The target is the putative Se/S carrier protein-like domain-containing protein from Syntrophomonadaceae, possibly a single domain of it.

Target sequence: MSNLIKAEKYALFTFNTTSHALKAEKVLKALGAEFLIVPTLREISSSCGLSVKLSWENIEKYYNDLLENKVPVEGVFRVEKEGKKNNITKIEMA

Starting nanobody, numbered sequentially: QVQLVESGGGLVQAGGSLRLSCAASGSIFSTYINGWYRQAPGKQRELVAAIFSDGQPFYADSVKGRFTLSRDNAKNTVYLQMNSLKPEDTAVYYCNVAAPDWYWGQGTQVTVSS

The predicted pose of the binder on its target:
Amino acid sequence: MSNLIKAEKYALFTFNTTSHALKAEKVLKALGAEFLIVPTLREISSSCGLSVKLSWENIEKYYNDLLENKVPVEGVFRVEKEGKKNNITKIEMA
Amino acid sequence: QVQLVESGGGLVQAGGSLRLSCAASGSIFSTYINGWYRQAPGKQRELVAAIFSDGQPFYADSVKGRFTLSRDNAKNTVYLQMNSLKPEDTAVYYCNVAAPDWYWGQGTQVTVSS
């Protein structure tokens, strides 16, 4: 939990609507997932201003958990902070 | 750099009110996203309220109608007015600024007794 808050290497899920982001939060909490709801980074173009922050190693699991619970994810991004800048890579999920 | 200082927490009876303040020191651009989070013991930190860059407020369902977020750009201060407090609102409250990364304050304790 506290490690994710300060993490400089992490992933973000974006959502089409605030309702989808909130449903994602509810699903992930029920599954005991480690995540944080955060404002979407300004560098990321997204329809909704809320994102799910998670560890890189959990991307596939949590994405599939959300899919199985009918929560659509708009985009998946890996982020690595380098000084004052973020290196952001959009990931295409299979 | 952004430094955030929360204040206004305390002990209050159920049904009471508190007003939290988050004062930012250093330069803050008005386009930053500002929010309040809370963390109860043994729970994950959760978003309570946020004001987005377009000025739209967001409130978690558990606090809608009871909490009001406001921002005073001249004072670089964000406020959370908490009314009709419940024991379930007991937590450490953290303010947050997204600029361009997320910055957190030290937290202020809110305790609501039944």

All structures and effects described here come from computational prediction of the binding interface, not from measurement.

The first candidate carries F58->L in CDR2, where the phenylalanine rests against the target's helical residues T18 and L22. The binder bearing it is predicted to hold the target far better, and becomes the baseline. Leucine retains only the L22 contact, suggesting that a smaller aliphatic group fits this helix more comfortably than a ring.

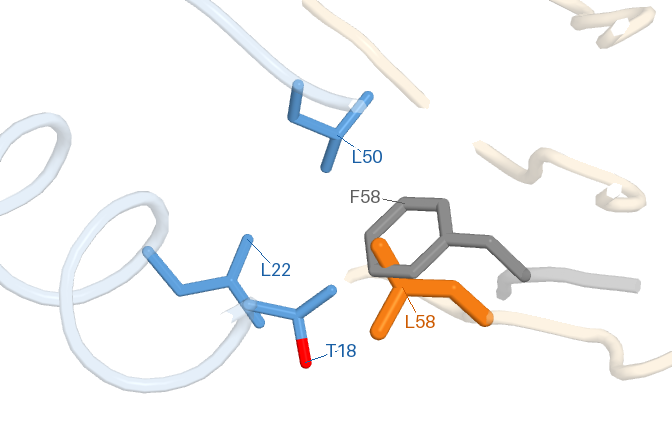
F58->L with target T18, L22 and L50, showing the old side chain in gray, the new in orange and target residues in blue. In every panel, a dashed line is a polar contact in that particular model; the text goes by what most predictions agree on, which may be fewer bonds.

In CDR3, P100->M replaces a proline that grazes target L41. The substitution is predicted to be neutral for binding and is not retained. Methionine reaches target E43 and its backbone hydrogen-bonds to target N86, but binder W102 loses its packing against target P39, which may offset these gains.

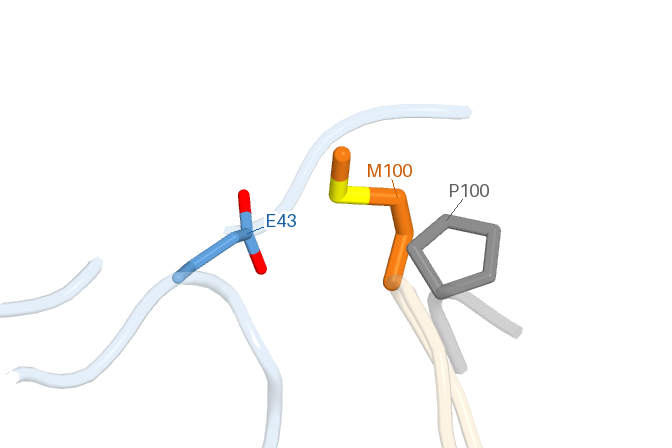
P100->M beside target E43.

F52->S removes a CDR2 ring that lies against target T18, G49 and L50. The computed result is a large regression from the baseline. Serine makes no lasting contact, and binder framework residues Y37 and W104 also lose some packing. The ring probably supplies nonpolar bulk that serine cannot.

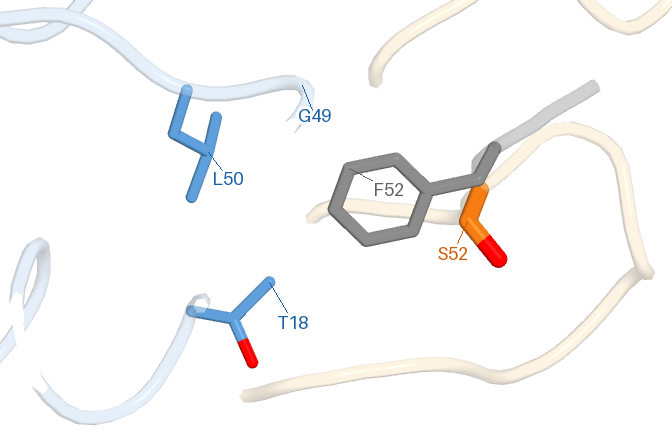
F52->S with target T18, G49 and L50.

The next candidate combines F52->G, at the same site, with D101->Y in CDR3, where the aspartate forms a salt bridge with target K81 and a hydrogen bond with N86. Together they are predicted to impair binding severely. Tyrosine lies against target K81 and K84 and hydrogen-bonds to the backbone from G83 to K85, while glycine has no stable partner. Given the serine result, losing F52 is a plausible cause, although it is not isolated here.

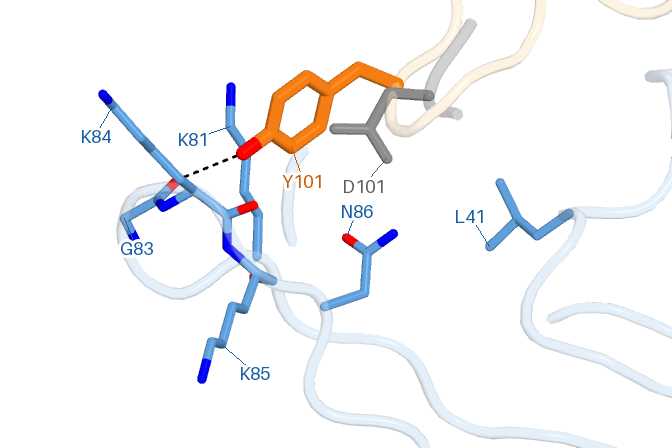
D101->Y with target K81, G83, K84, K85 and N86.

W102->I alters a CDR3 tryptophan that nestles among target Y10, L12, V38, P39, L41 and K53 and hydrogen-bonds to the P39 backbone. If the binder takes on this substitution, its engagement is expected to be greatly impaired. The model cannot place the variant reliably, suggesting that a hydrophobic side chain alone does not replace the broad indole.

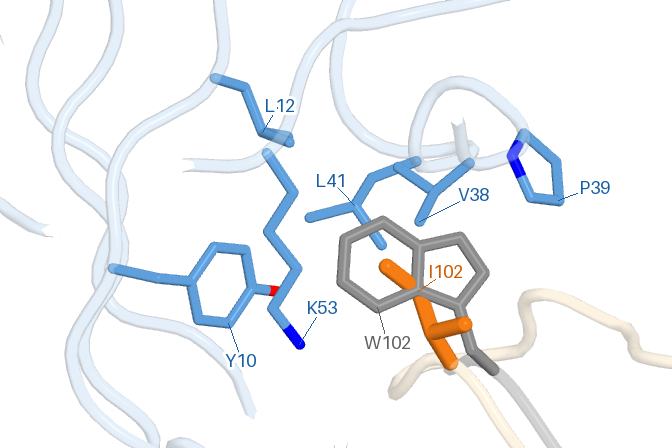
W102->I with target Y10, L12, V38, P39, L41 and K53.

L58->R and P100->K replace the leucine contacting target L22 and the proline skimming target L41. This binder is predicted to adhere less well than the baseline. Arginine meets target T18 instead of L22, the lysine backbone hydrogen-bonds to target N86, and binder W104 loses target I5 and L36. Lost hydrophobic packing or added positive charge near the target's basic loops could be responsible.

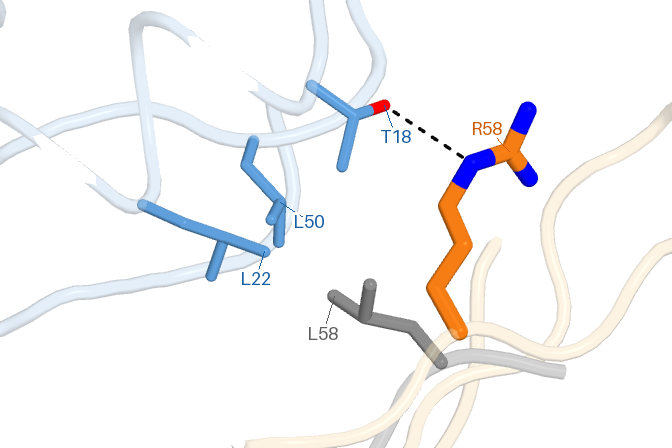
L58->R with target T18, L22 and L50.

A98->L enlarges a CDR3 residue that touches target P39. It is a predicted improvement for binding, and this candidate becomes the baseline. Leucine keeps P39 and extends to target L41, apparently covering nonpolar loop surface beyond the reach of alanine.

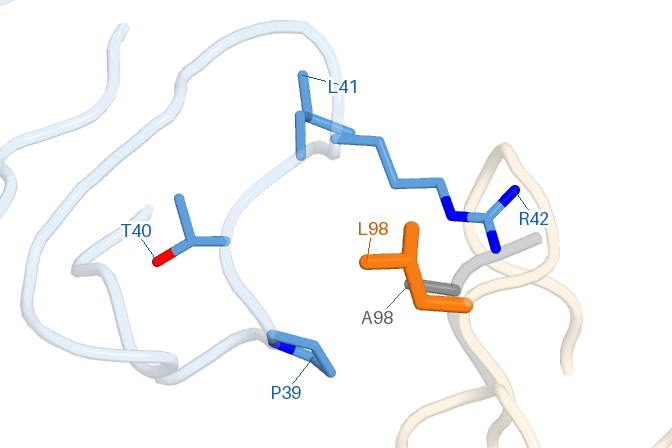
A98->L with target P39, T40, L41 and R42.

W102->D puts a short acid in place of the indole lodged between the target's strands and its P39 and L41. The prediction is a large regression from the baseline. No dependable binding arrangement emerges, consistent with the cost of placing a charge in a largely hydrophobic site.

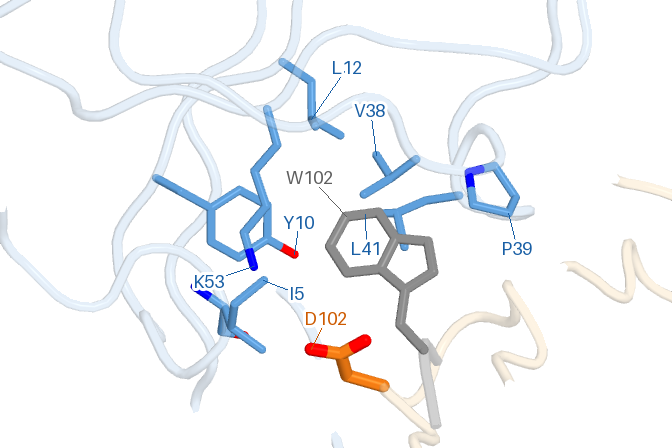
W102->D overlaid on the earlier design's pose, with target Y10, L12, V38, P39, L41 and K53.

I33->Q changes a CDR1 residue lying against target P39 and G49, while P100->D changes a proline only lightly touching target L41 and R42. The pair is predicted to improve binding and is carried forward. Glutamine keeps P39 and adds a hydrogen bond to the G49 backbone, aspartate only brushes target E43 and N86, and binder L98 now reaches target R42. The hydrogen bond is an attractive explanation, but neither substitution is tested alone.

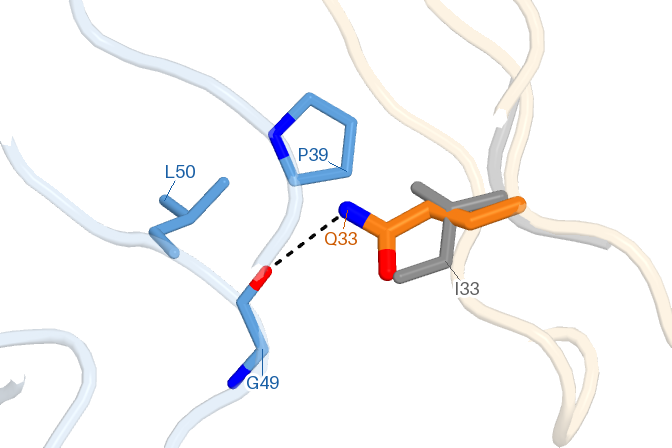
I33->Q with target P39, G49 and L50.

Y32->D and N34->D both lie in CDR1, where the tyrosine has marginal contact with target R42 and the asparagine has no consistent partner. With both, engagement is expected to be enhanced, and the baseline adopts them. D32 lies against R42 and forms a salt bridge with it, and the backbone of binder A99 gains a hydrogen bond to the same arginine. D34 stays out of contact, so the charge pairing is the likelier contributor.

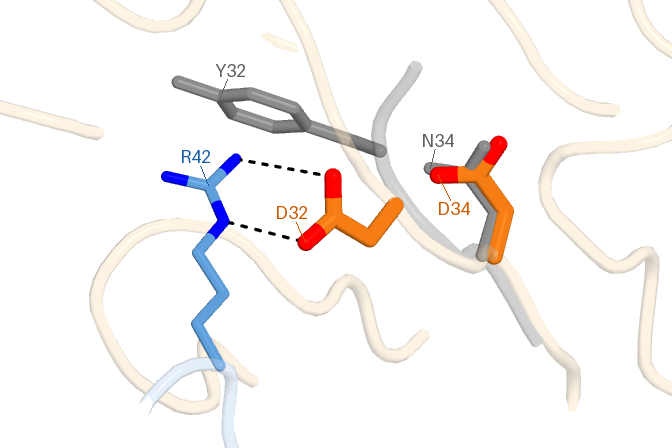
Y32->D and N34->D near target R42.

S30->Q in CDR1 replaces a serine whose backbone hydrogen-bonds to target R42, and N96->V in CDR3 replaces an asparagine at the fringe of target P39. The resulting binder is predicted to grip less well than the baseline. Q30 keeps the backbone bond, and V96 makes no persistent contact. Binder Q44 and L47 lose their packing on target E34 and I37, respectively, hinting at a shift that cannot be assigned to either substitution.

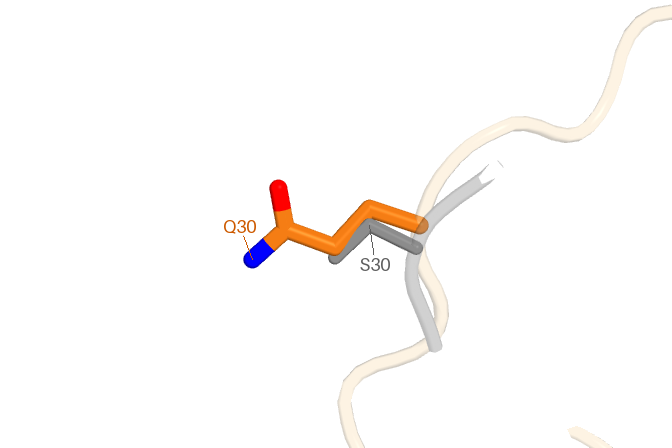
S30->Q, with no target residue near enough to be drawn.

D32->W exchanges the aspartate paired with target R42 for a large aromatic residue. This is a predicted setback for binding. Tryptophan finds no stable partner, and both the salt bridge and the hydrogen bond from binder A99 disappear. As the original tyrosine also made little contact, the site appears to prefer an acid to a ring.

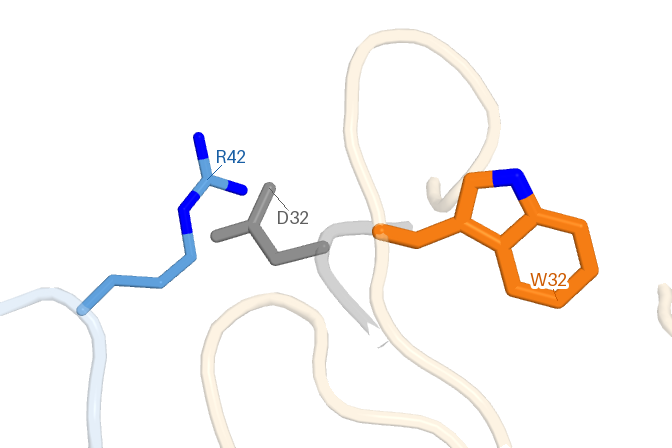
D32->W beside target R42.

A99->P alters the CDR3 residue whose backbone hydrogen-bonds to target R42. The modelled outcome is a large regression from the baseline. That bond survives and some contacts form elsewhere, but binder Q33 and Y37 lose their hydrogen bonds to the backbone of target G49 and I37. Proline may constrain the loop so that the whole binder sits differently.

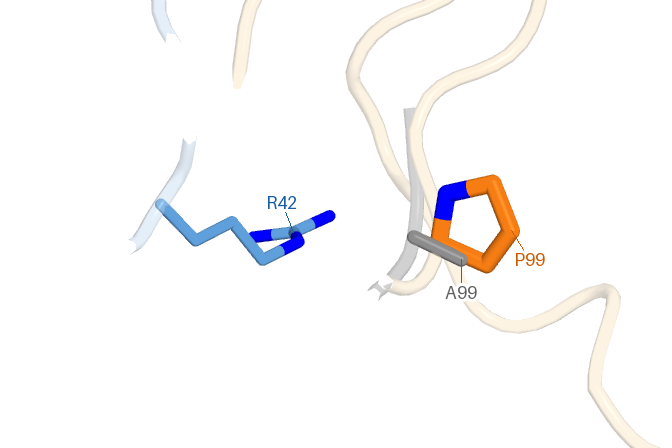
A99->P beside target R42.

D100->E lengthens an acid that only skirts target R42 and E43. It makes no real difference to predicted binding, and the baseline keeps aspartate. Glutamate remains at the margin of target R42, E43 and N86, fitting a peripheral role for this position.

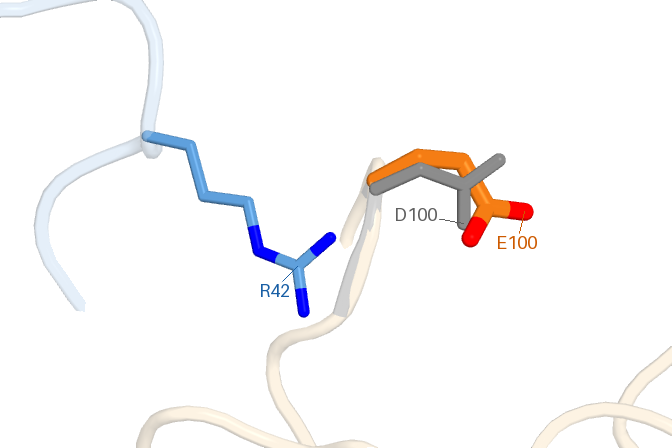
D100->E near target R42.

W102->K puts a flexible, positively charged chain where the indole contacts the site lined by target Y10, L12 and K53. Engagement is expected to be severely impaired. The complex cannot be modelled with confidence. Lysine presumably fills the site poorly and may be repelled by K53.

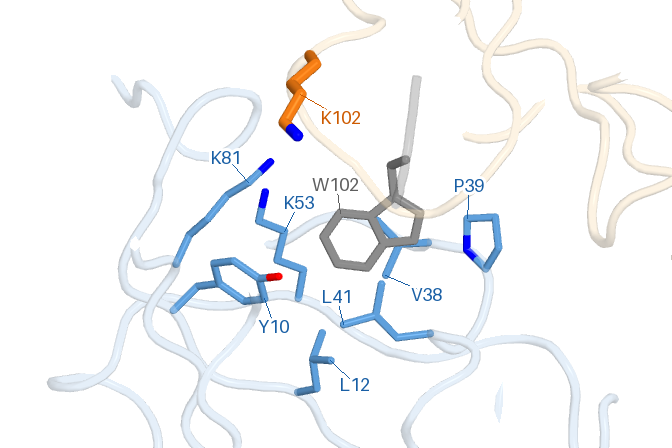
W102->K overlaid on the earlier design's pose, with target Y10, L12, V38, P39, L41, K53 and K81.

D101->S removes the binder's salt bridge with target K81. This candidate is predicted to bind about as well as the baseline, which stays unchanged. Serine makes no regular contact, so the bridge seems dispensable, perhaps because water competes for it.

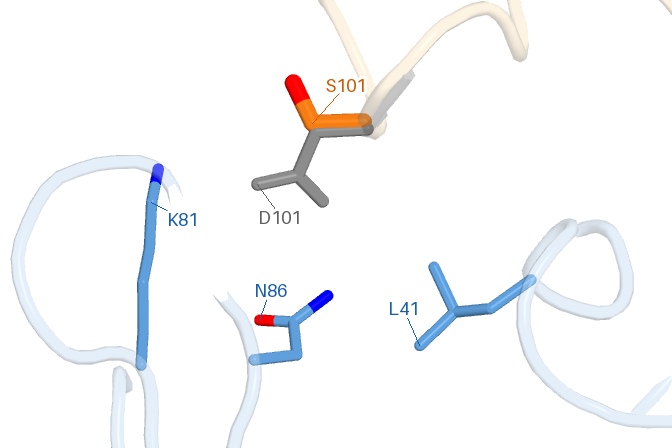
D101->S with target L41, K81 and N86.

W102->E substitutes a longer acid for the tryptophan that spans the hydrophobic site and bonds to the target P39 backbone. It is computed to be a major setback for binding. Glutamate scarcely reaches target V38 and P39. Binder D100 gains a salt bridge with target K84 and D101 leans on the same lysine, apparently without making up for the vacated site.

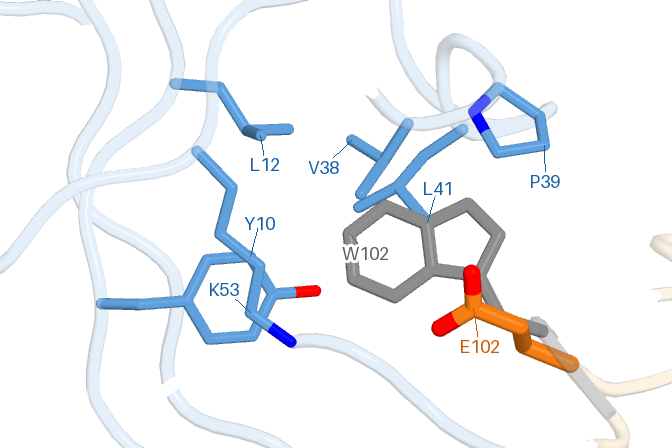
W102->E with target Y10, L12, V38, P39, L41 and K53.

A99->D and W102->M change the alanine backbone-bonded to target R42 and the same deeply engaged tryptophan. The prediction is a regression from the baseline. D99 keeps its backbone bond and adds a salt bridge to R42. Methionine retains target V38, P39 and L41 but loses Y10, L12, K53 and the hydrogen bond. The decline is milder than for the other replacements of W102, which could reflect methionine's partial fit, the new bridge or both.

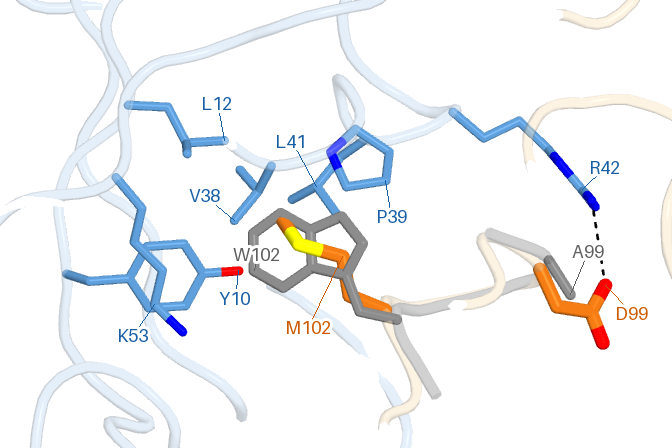
W102->M and A99->D with target Y10, L12, V38, P39, L41, R42 and K53.

The best design overall carries Y32->D, I33->Q, N34->D, F58->L, A98->L and P100->D. It has a confidently modelled interface and is predicted to bind far better than the starting nanobody.

Final sequence: QVQLVESGGGLVQAGGSLRLSCAASGSIFSTDQDGWYRQAPGKQRELVAAIFSDGQPLYADSVKGRFTLSRDNAKNTVYLQMNSLKPEDTAVYYCNVLADDWYWGQGTQVTVSS

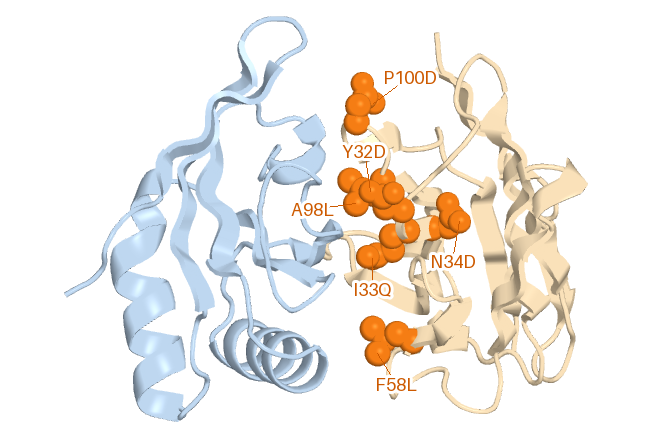
The final complex, with the target in pale blue, the binder in pale orange and side chains that differ from the start as orange spheres.

The predictions favor a binder that covers the target's hydrophobic surface with well-matched side chains. They call for tryptophan at binder position 102, in the site around target Y10, L12, V38, P39 and L41, and a bulky nonpolar residue such as F52 over target G49 and L50. Leucine suits both position 58, against target L22, and position 98, against target P39 and L41. Binder framework residues Y37, Q44, R45, E46, L47 and W104, none of them varied, complete the interface along target I5, K29 and A33 to I37.

Among polar contacts, the models favor an acid at binder position 32 facing target R42, and probably glutamine at 33 for the target G49 backbone. Positions 100 and 101 appear more tolerant. The predictions disfavor replacing W102, especially with a charged residue, shrinking F52, introducing proline at 99 and trading D32 for an aromatic ring.